# Shaping an antibody against a Cellvibrio DUF4034 domain-containing protein

The target is a DUF4034 domain-containing protein from Cellvibrio: MSIYVSDLRAQIIKPCLEALGDFSDSNADLLLGTATQESLLREHHYYAERQGLGIYRITSEKHRDVWDKYLIQFPELASSVRGFASQQQFLKNPHQELISNWGYATAIAWMIYKSNNTELGKTVDVNGLAQLWAKCFDNGTGCVRNAEEFISTYCSTMNAEDNHKLVA

The starting antibody Fv, numbered sequentially along each chain: VH: EVQLVESGGGLVQPGGSLRLSCAASGFTFSNAYMNWVRQAPGKGLEWVSYINPDSSEIYYADSVKGRFTISRDNAKNSLYLQMNSLRAEDTAVYYCARAFYFSPRPTDFSHWGQGTLVTVSS VL: DIQLTQSPSSLSASVGDRVTITCQASQDIYIALNWYQQKPGKAPKLLIYDAEYLQTGVPSRFSGSGSGTDFTFTISSLQPEDIATYYCQQSYDPSGTTFGGGTKVEIK

Predicted starting complex, target first:
Amino acid sequence: MSIYVSDLRAQIIKPCLEALGDFSDSNADLLLGTATQESLLREHHYYAERQGLGIYRITSEKHRDVWDKYLIQFPELASSVRGFASQQQFLKNPHQELISNWGYATAIAWMIYKSNNTELGKTVDVNGLAQLWAKCFDNGTGCVRNAEEFISTYCSTMNAEDNHKLVA
Amino acid sequence: EVQLVESGGGLVQPGGSLRLSCAASGFTFSNAYMNWVRQAPGKGLEWVSYINPDSSEIYYADSVKGRFTISRDNAKNSLYLQMNSLRAEDTAVYYCARAFYFSPRPTDFSHWGQGTLVTVSS
Amino acid sequence: DIQLTQSPSSLSASVGDRVTITCQASQDIYIALNWYQQKPGKAPKLLIYDAEYLQTGVPSRFSGSGSGTDFTFTISSLQPEDIATYYCQQSYDPSGTTFGGGTKVEIK
């Protein structure tokens, strides 16, 4: 499956953040840059101790830990995040929702950031976004995250005049 | 790390009563489904009861309905099982078990305590 | 009441052997089947949840598969520390859960 970067931001990321009460252009750009960079890393498989799922490369172990270590503390937030998933599909295979449901995957990726940092929403430049990604986006793969790679990917996909296409 | 420690087991005569406790740590106890599971000597596992976070949803196995009462004290991170009208067939190791918060099902047990032995004998 | 038929009740195998245990549910339980290991004198330990997913810290030689009514648990290369009794468990029924009868695994 693939999606244009502008559609991912406008149709998936922004509505997800709005429903969670956390929308800002900074937060949306962080998630979009995260999805773009993680999609590139998935193509290469170069240095992954564990396989990640979907556009954010979140491992099944990390997916479970977001619930059992973080969301368990915040039952209203947990209810909102569960509302992004199809209840029938979640009962059948909850990890598949990370692959097939980009709204839910975005919500979980956002929970990874919230669980690791209280200063979200204040970063205004690509250097700051890259540092947040490298420091805070522990998706469970064990990959070393290089902020300069994030910046390069961000600039080539977000600042380009052409609408870039992301392959999930 | 998640820890569950049961206590209160012992020897009791038929018709008697015991109260089991389970002390929980390492997670947000007040938001988790909690369970009791028992195992008679040399036998398999048998679920006894579960309780949701605010005690508004409680279920019992048919074999214990009307005799056992599950409860919790979220301020003390503790789960309880009041066992009344005990019978010889209630002799078992009793385990405290926590369900995943990830799962929408109350009996997907992620962690178990070490168990406490209840012996019902005259 | 959802009944689980676990087979075999016991087995004996050599170190390095592939071990397979089956669990059959009396009705459709989708993926709501878990597998537990219990060593003598110890509490049960979760190995596999939702038919196929490993609990944290569980070695990759353990695996599960299936959905609906037919489920399989596999140890790809039996190790001496895997001597235990293994139980399947359905968690689908919101009014209560049931366990299989157990499979005792021994080393020849």

All structures and binding effects here are computed, not measured.

## Mutant 1

What happens when light p.Ile31Gln and p.Tyr53Gln are combined? Predicted binding is much weaker, so the starting design remains the current lead. Light Ile31 in CDR-L1 packs against target Lys92, which glutamine only grazes. Light Gln53 in CDR-L2 keeps tyrosine's contact with target His95 and adds a hydrogen bond to target Ser60. Lost hydrophobic packing may be the cost, but neither substitution is tested alone.

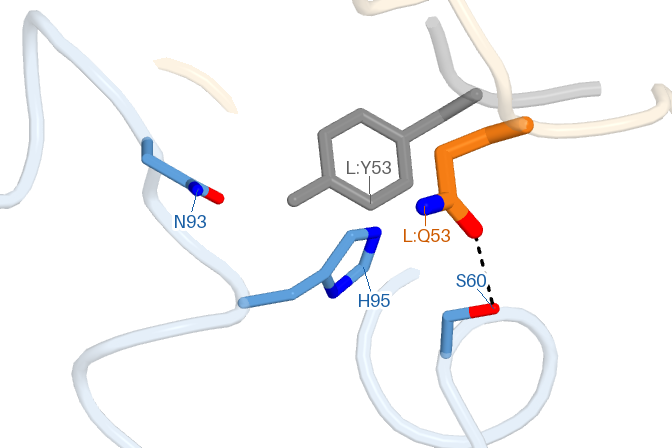
Light p.Tyr53Gln near target Ser60, Asn93 and His95, with the old side chain gray, the new one orange and target residues blue. The close-ups each come from a single predicted structure, whose polar contacts are dashed; the text goes by what most predictions agree on, which may be fewer bonds.

## Mutant 2

What does light p.Glu52Gln do? It is expected to enhance affinity, and this mutant becomes the current lead. Neither side chain at this CDR-L2 position touches the target steadily, though light Tyr49 gains packing against target His95. Removing a negative charge may help indirectly; the position's own contacts offer no explanation.

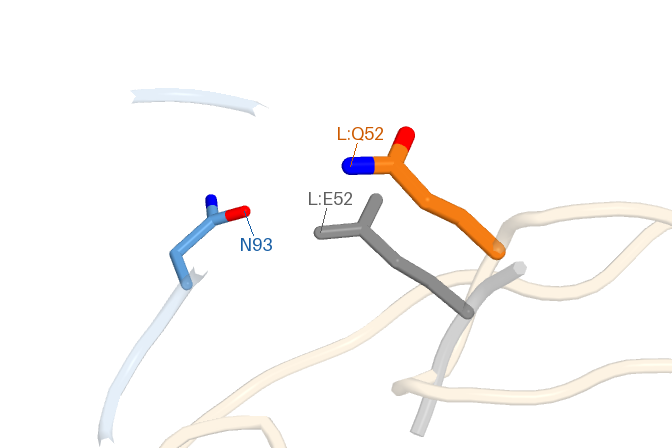
Light p.Glu52Gln, shown with target Asn93.

## Mutant 3

How does heavy p.Arg98Ile fare alongside light p.Tyr30Phe, p.Tyr49Leu and p.Tyr53Leu? The modelled interaction gets far weaker, and the lead is unchanged. Isoleucine cannot make the salt bridge that joins heavy Arg98 in CDR-H3 to target Asp68. Light framework position 49 loses target Arg64 and His95, and light position 53 loses target Ser60 and His95. The antibody docks differently, with light position 30 moving from target Lys92 to Glu76. Stripping these polar groups together probably unseats it.

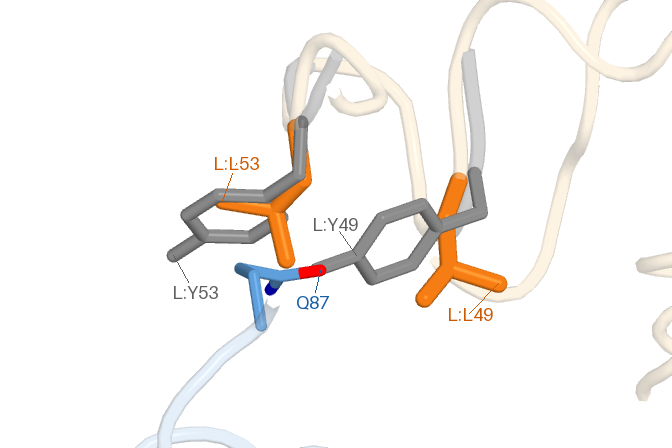
Light p.Tyr49Leu and p.Tyr53Leu with target Gln87, the old binder overlaid on the new pose.

## Mutant 4

And light p.Gln55Tyr with p.Thr56Tyr, in CDR-L2? The predicted effect is strongly negative, so both are dropped. Light Gln55 and Thr56 hydrogen-bond to target Arg64, and the threonine also to target Glu61, whereas neither tyrosine finds a steady partner. The pose shifts, and heavy Arg98 loses its salt bridge. This charged patch seems to suit smaller polar side chains.

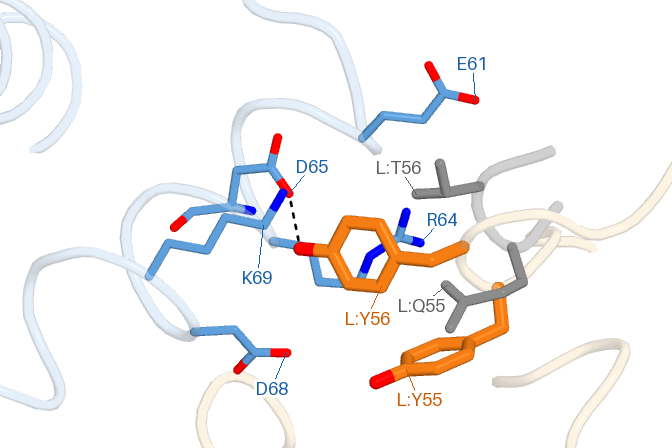
Light p.Gln55Tyr and p.Thr56Tyr near target Glu61, Arg64 and Asp68.

## Mutant 5

What follows from heavy p.Phe100Ser, p.Tyr101Phe and p.Pro104Gly, plus light p.Tyr92Ile? Predicted binding is stronger, and all four enter the current lead. Heavy Phe100 lies against the charged target residues Arg64 and Asp68; serine instead hydrogen-bonds to the aspartate, plausibly a better match. Heavy Phe101 retains tyrosine's packing on target Trp67, Leu71, Ile72 and Ala78, so the hydroxyl looks dispensable. Heavy Gly104 gives up proline's contacts with target Phe90 and Leu91, but light Ile92 in CDR-L3 now reaches that leucine. No single substitution can claim the gain.

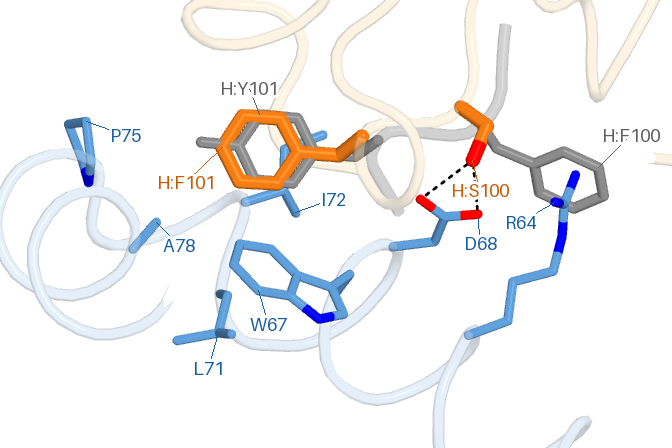
Heavy p.Phe100Ser and p.Tyr101Phe beside target Arg64, Trp67, Asp68, Leu71 and Ile72.

## Mutant 6

What about heavy p.Ser103Met with light p.Tyr53Gly? The modelled interaction gets stronger, and the current lead takes both. Heavy Ser103 only brushes target Arg82, while methionine settles against target Trp67, Phe90, Pro94 and Tyr104. Light Gly53 surrenders tyrosine's contacts with target Asn93, Pro94 and His95. The pose shifts, bringing heavy Tyr33 onto target Ile72 and adding a backbone-to-backbone hydrogen bond between heavy Phe101 and target Asp68. A flexible, nonpolar methionine likely suits this aromatic pocket, though the glycine may contribute by allowing the shift.

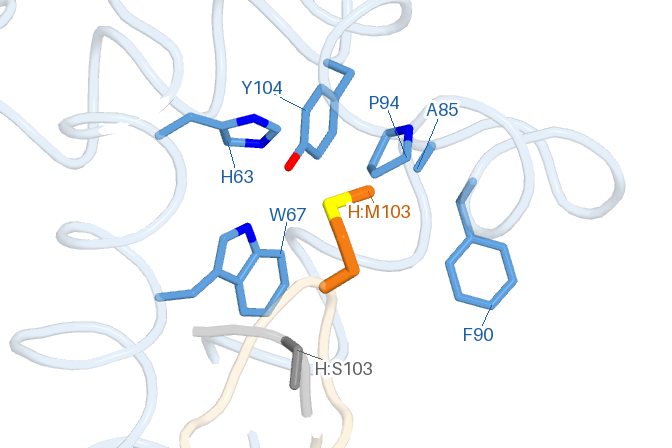
Heavy p.Ser103Met among target Trp67, Phe90, Pro94 and Tyr104, the old binder overlaid on the new pose.

## Mutant 7

Where do heavy p.Met103Trp and light p.Tyr30Phe take the design? They are expected to reduce affinity sharply, and neither is kept. In the lead, heavy Met103 occupies the aromatic pocket and light Tyr30 rests on target Leu91 and Lys92. The mutant cannot be placed reliably, so its contacts are unknown. Rigid tryptophan may be too bulky, though the lost tyrosine hydroxyl could also matter.

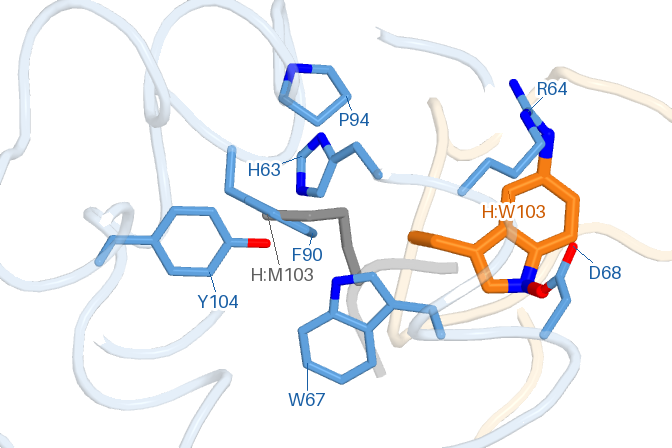
Heavy p.Met103Trp with target Trp67, Phe90, Pro94 and Tyr104.

## Mutant 8

How do heavy p.Phe102Ile and light p.Ile31Trp compare with the current lead? Predicted binding is far weaker, and the lead stands. Heavy Phe102 nestles among target His63, Arg64, Trp67, Pro94 and His95, and light Ile31 touches target Pro94. No dependable binding mode emerges for the mutant. Branched isoleucine may substitute poorly for a flat ring, or tryptophan may crowd the proline.

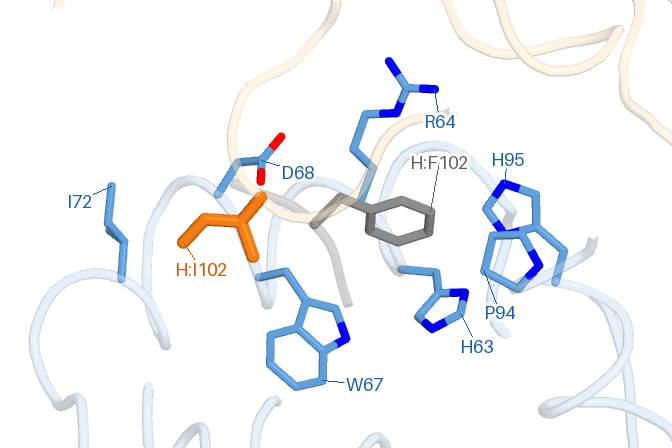
Heavy p.Phe102Ile with target His63, Arg64, Trp67, Pro94 and His95.

## Mutant 9

What is the effect of heavy p.Arg98Asn with p.Phe102Asp? The prediction is strongly negative, and both are discarded. The mutant's placement is too uncertain to read contacts from. Chemically, asparagine lacks the charge to pair with target Asp68, and aspartate puts a charge where a ring lay against target Trp67. Either could be damaging.

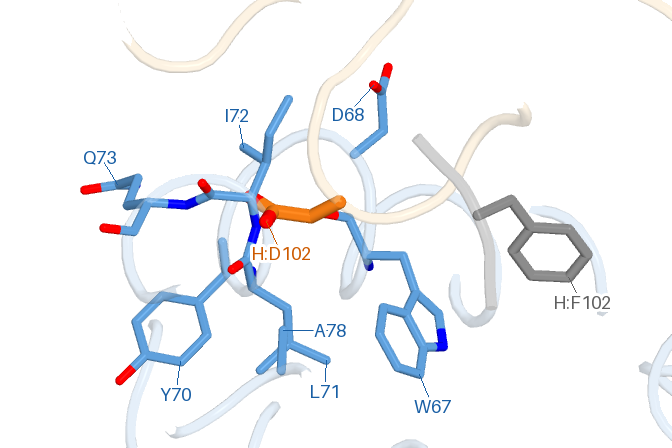
Heavy p.Phe102Asp, overlaid on the earlier design's pose, with target Trp67, Asp68, Leu71 and Ile72.

## Mutant 10

Now consider heavy p.Phe102Val and p.Gly104Glu: which way does binding move? The modelled interaction gets much weaker, leaving the lead in place. Heavy Gly104 scarcely touches the target, whereas glutamate forms a salt bridge with target Arg82 and a hydrogen bond to target Gln87. But valine reaches only target Trp67 and Phe90, the pose shifts, and heavy Met103 leaves target Phe90. The new polar bonds apparently cannot offset the lost packing.

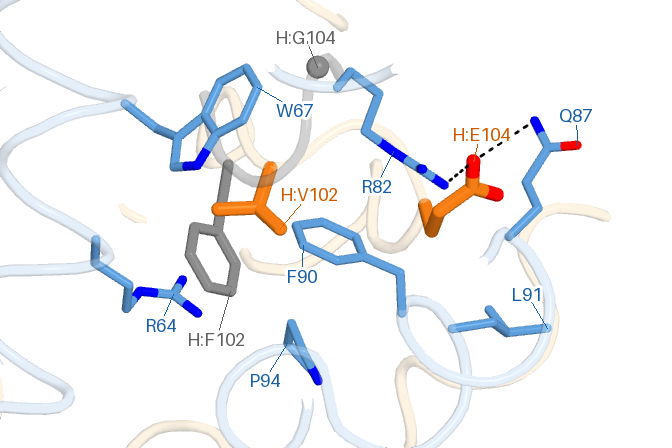
Heavy p.Phe102Val and p.Gly104Glu with target Trp67, Arg82, Gln87 and Phe90.

## Mutant 11

What does heavy p.Thr107Glu do by itself? It is expected to reduce affinity greatly and is not carried forward. Threonine at this CDR-H3 position just skims target Arg64, and glutamate finds no steady partner. Elsewhere, target Asp68 loses its salt bridge to heavy Arg98 and its backbone-to-backbone bond to heavy Phe101. The added negative charge may disturb the loop or repel that aspartate.

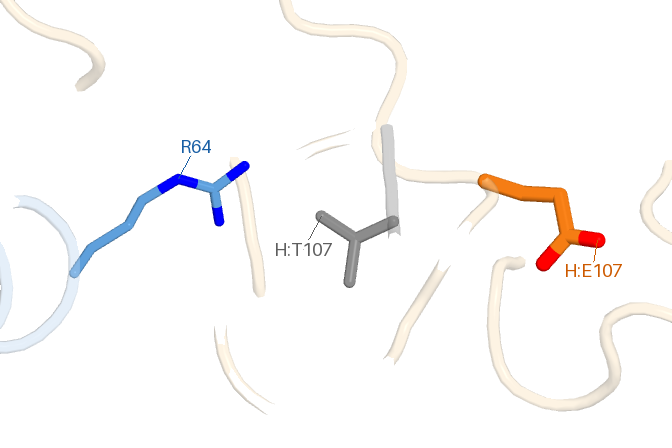
Heavy p.Thr107Glu near target Arg64.

## Mutant 12

How does heavy p.Asn52Ser perform with light p.Tyr30Phe? Predicted binding is much weaker, so the current lead stays. Heavy position 52, in CDR-H2, has no steady target contact either way. Light Phe30 loses tyrosine's hold on target Leu91 and Lys92, and the salt bridge from heavy Arg98 disappears. These contacts do not explain why such modest substitutions reach so far.

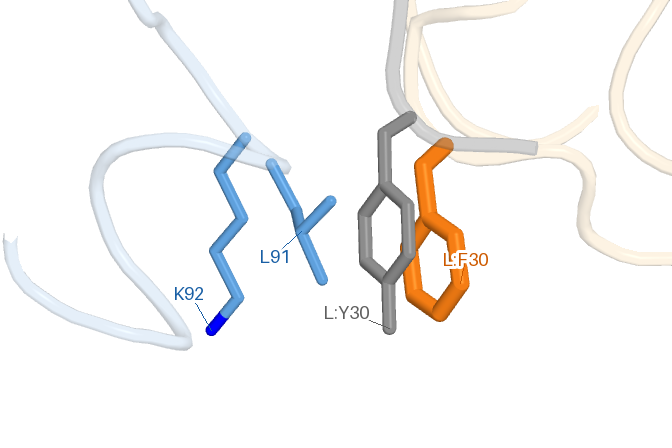
Light p.Tyr30Phe beside target Leu91 and Lys92.

## Mutant 13

And heavy p.Gly104Thr with light p.Ile31Val? The predicted effect is strongly negative, and neither is retained. In the lead, heavy Gly104 grazes target Trp67 and light Ile31 packs against target Pro94; the mutant has no trustworthy pose. Threonine may restrict a backbone shape that glycine permits, while the shorter valine may fall short of the proline.

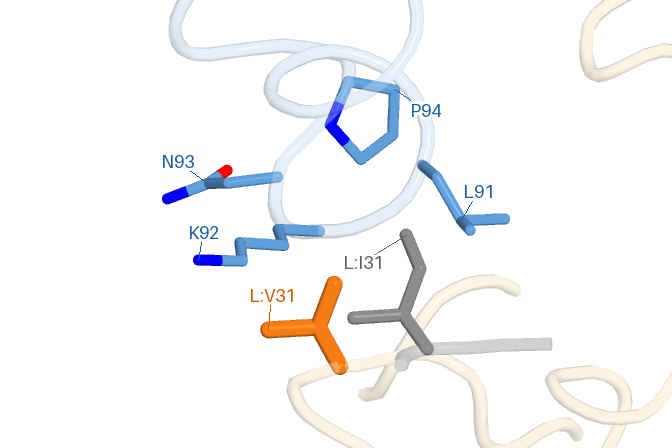
Light p.Ile31Val with target Leu91, Lys92, Asn93 and Pro94.

## Mutant 14

What comes of heavy p.Asn31Phe, p.Ser100Gly, p.Phe102Lys and p.Gly104Ser together? The modelled interaction gets far weaker, and the lead holds. In a shifted pose, heavy position 31 in CDR-H1 moves from target Ile72 to Pro75, and heavy Gly100 loses serine's hydrogen bond to target Arg64. Heavy Lys102 keeps only target Trp67 from the ring's surroundings, adding a hydrogen bond to target Ser79. Heavy Ser104 makes little contact, and heavy Arg98 loses its salt bridge. Several losses probably add up.

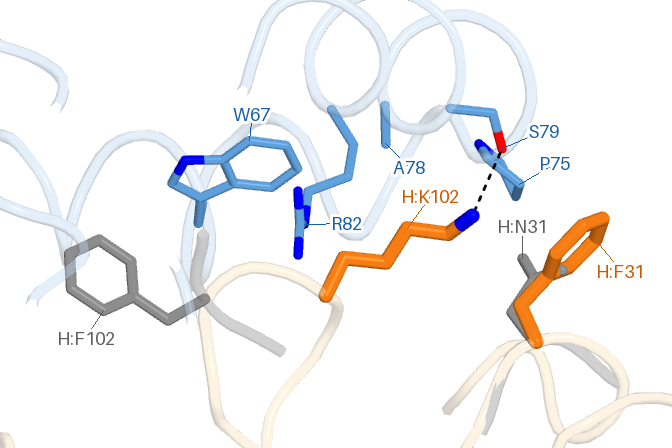
Heavy p.Phe102Lys and p.Asn31Phe with target Trp67, Pro75 and Ser79, the old binder overlaid on the new pose.

## The overall lead

Mutant 6 is the best design, with a confidently modelled interface and far stronger predicted binding than the start. It carries heavy p.Phe100Ser, p.Tyr101Phe, p.Ser103Met and p.Pro104Gly, and light p.Glu52Gln, p.Tyr53Gly and p.Tyr92Ile.

Its sequence is: VH: EVQLVESGGGLVQPGGSLRLSCAASGFTFSNAYMNWVRQAPGKGLEWVSYINPDSSEIYYADSVKGRFTISRDNAKNSLYLQMNSLRAEDTAVYYCARASFFMGRPTDFSHWGQGTLVTVSS VL: DIQLTQSPSSLSASVGDRVTITCQASQDIYIALNWYQQKPGKAPKLLIYDAQGLQTGVPSRFSGSGSGTDFTFTISSLQPEDIATYYCQQSIDPSGTTFGGGTKVEIK

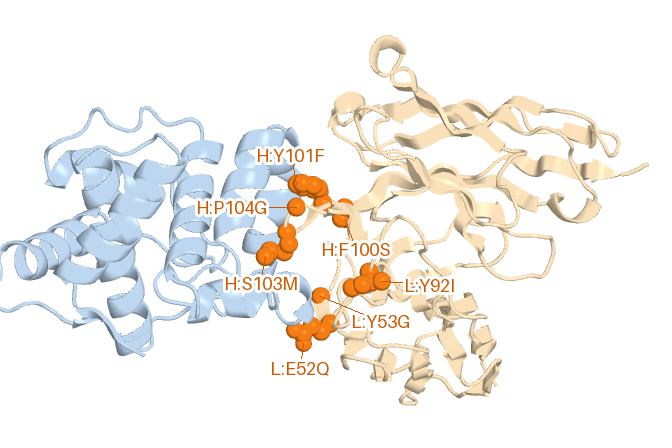
The final complex, with the target pale blue, the binder pale orange and side chains that differ from the start as orange spheres.

## What does this target want?

The predictions favor a hydrophobic CDR-H3 tip around target Trp67. Heavy Phe101 offers a ring toward target Ile72 and Ala78, heavy Phe102 offers another among target His63, Arg64, Pro94 and His95, and flexible heavy Met103 reaches target Phe90 and Tyr104, with glycine following it.

Beside this core, they favor complementary polar groups: positive heavy Arg98 for target Asp68, and negative heavy Asp108 and small heavy Ser100 for target Arg64. At the rim, heavy Asn31 and Tyr33 cover target Ile72, while light Tyr30, Ile31 and Ile92 supply nonpolar packing across target Leu91, Lys92 and Pro94. Light position 52 does better with neutral glutamine than with glutamate.

The predictions disfavor glutamate at heavy position 107. They also argue against replacing heavy Arg98, Phe102 or Gly104, putting tryptophan at heavy position 103, altering light Tyr30 or Ile31, or placing tyrosines at light positions 55 and 56. Those substitutions appear only in combinations, so their individual costs remain uncertain.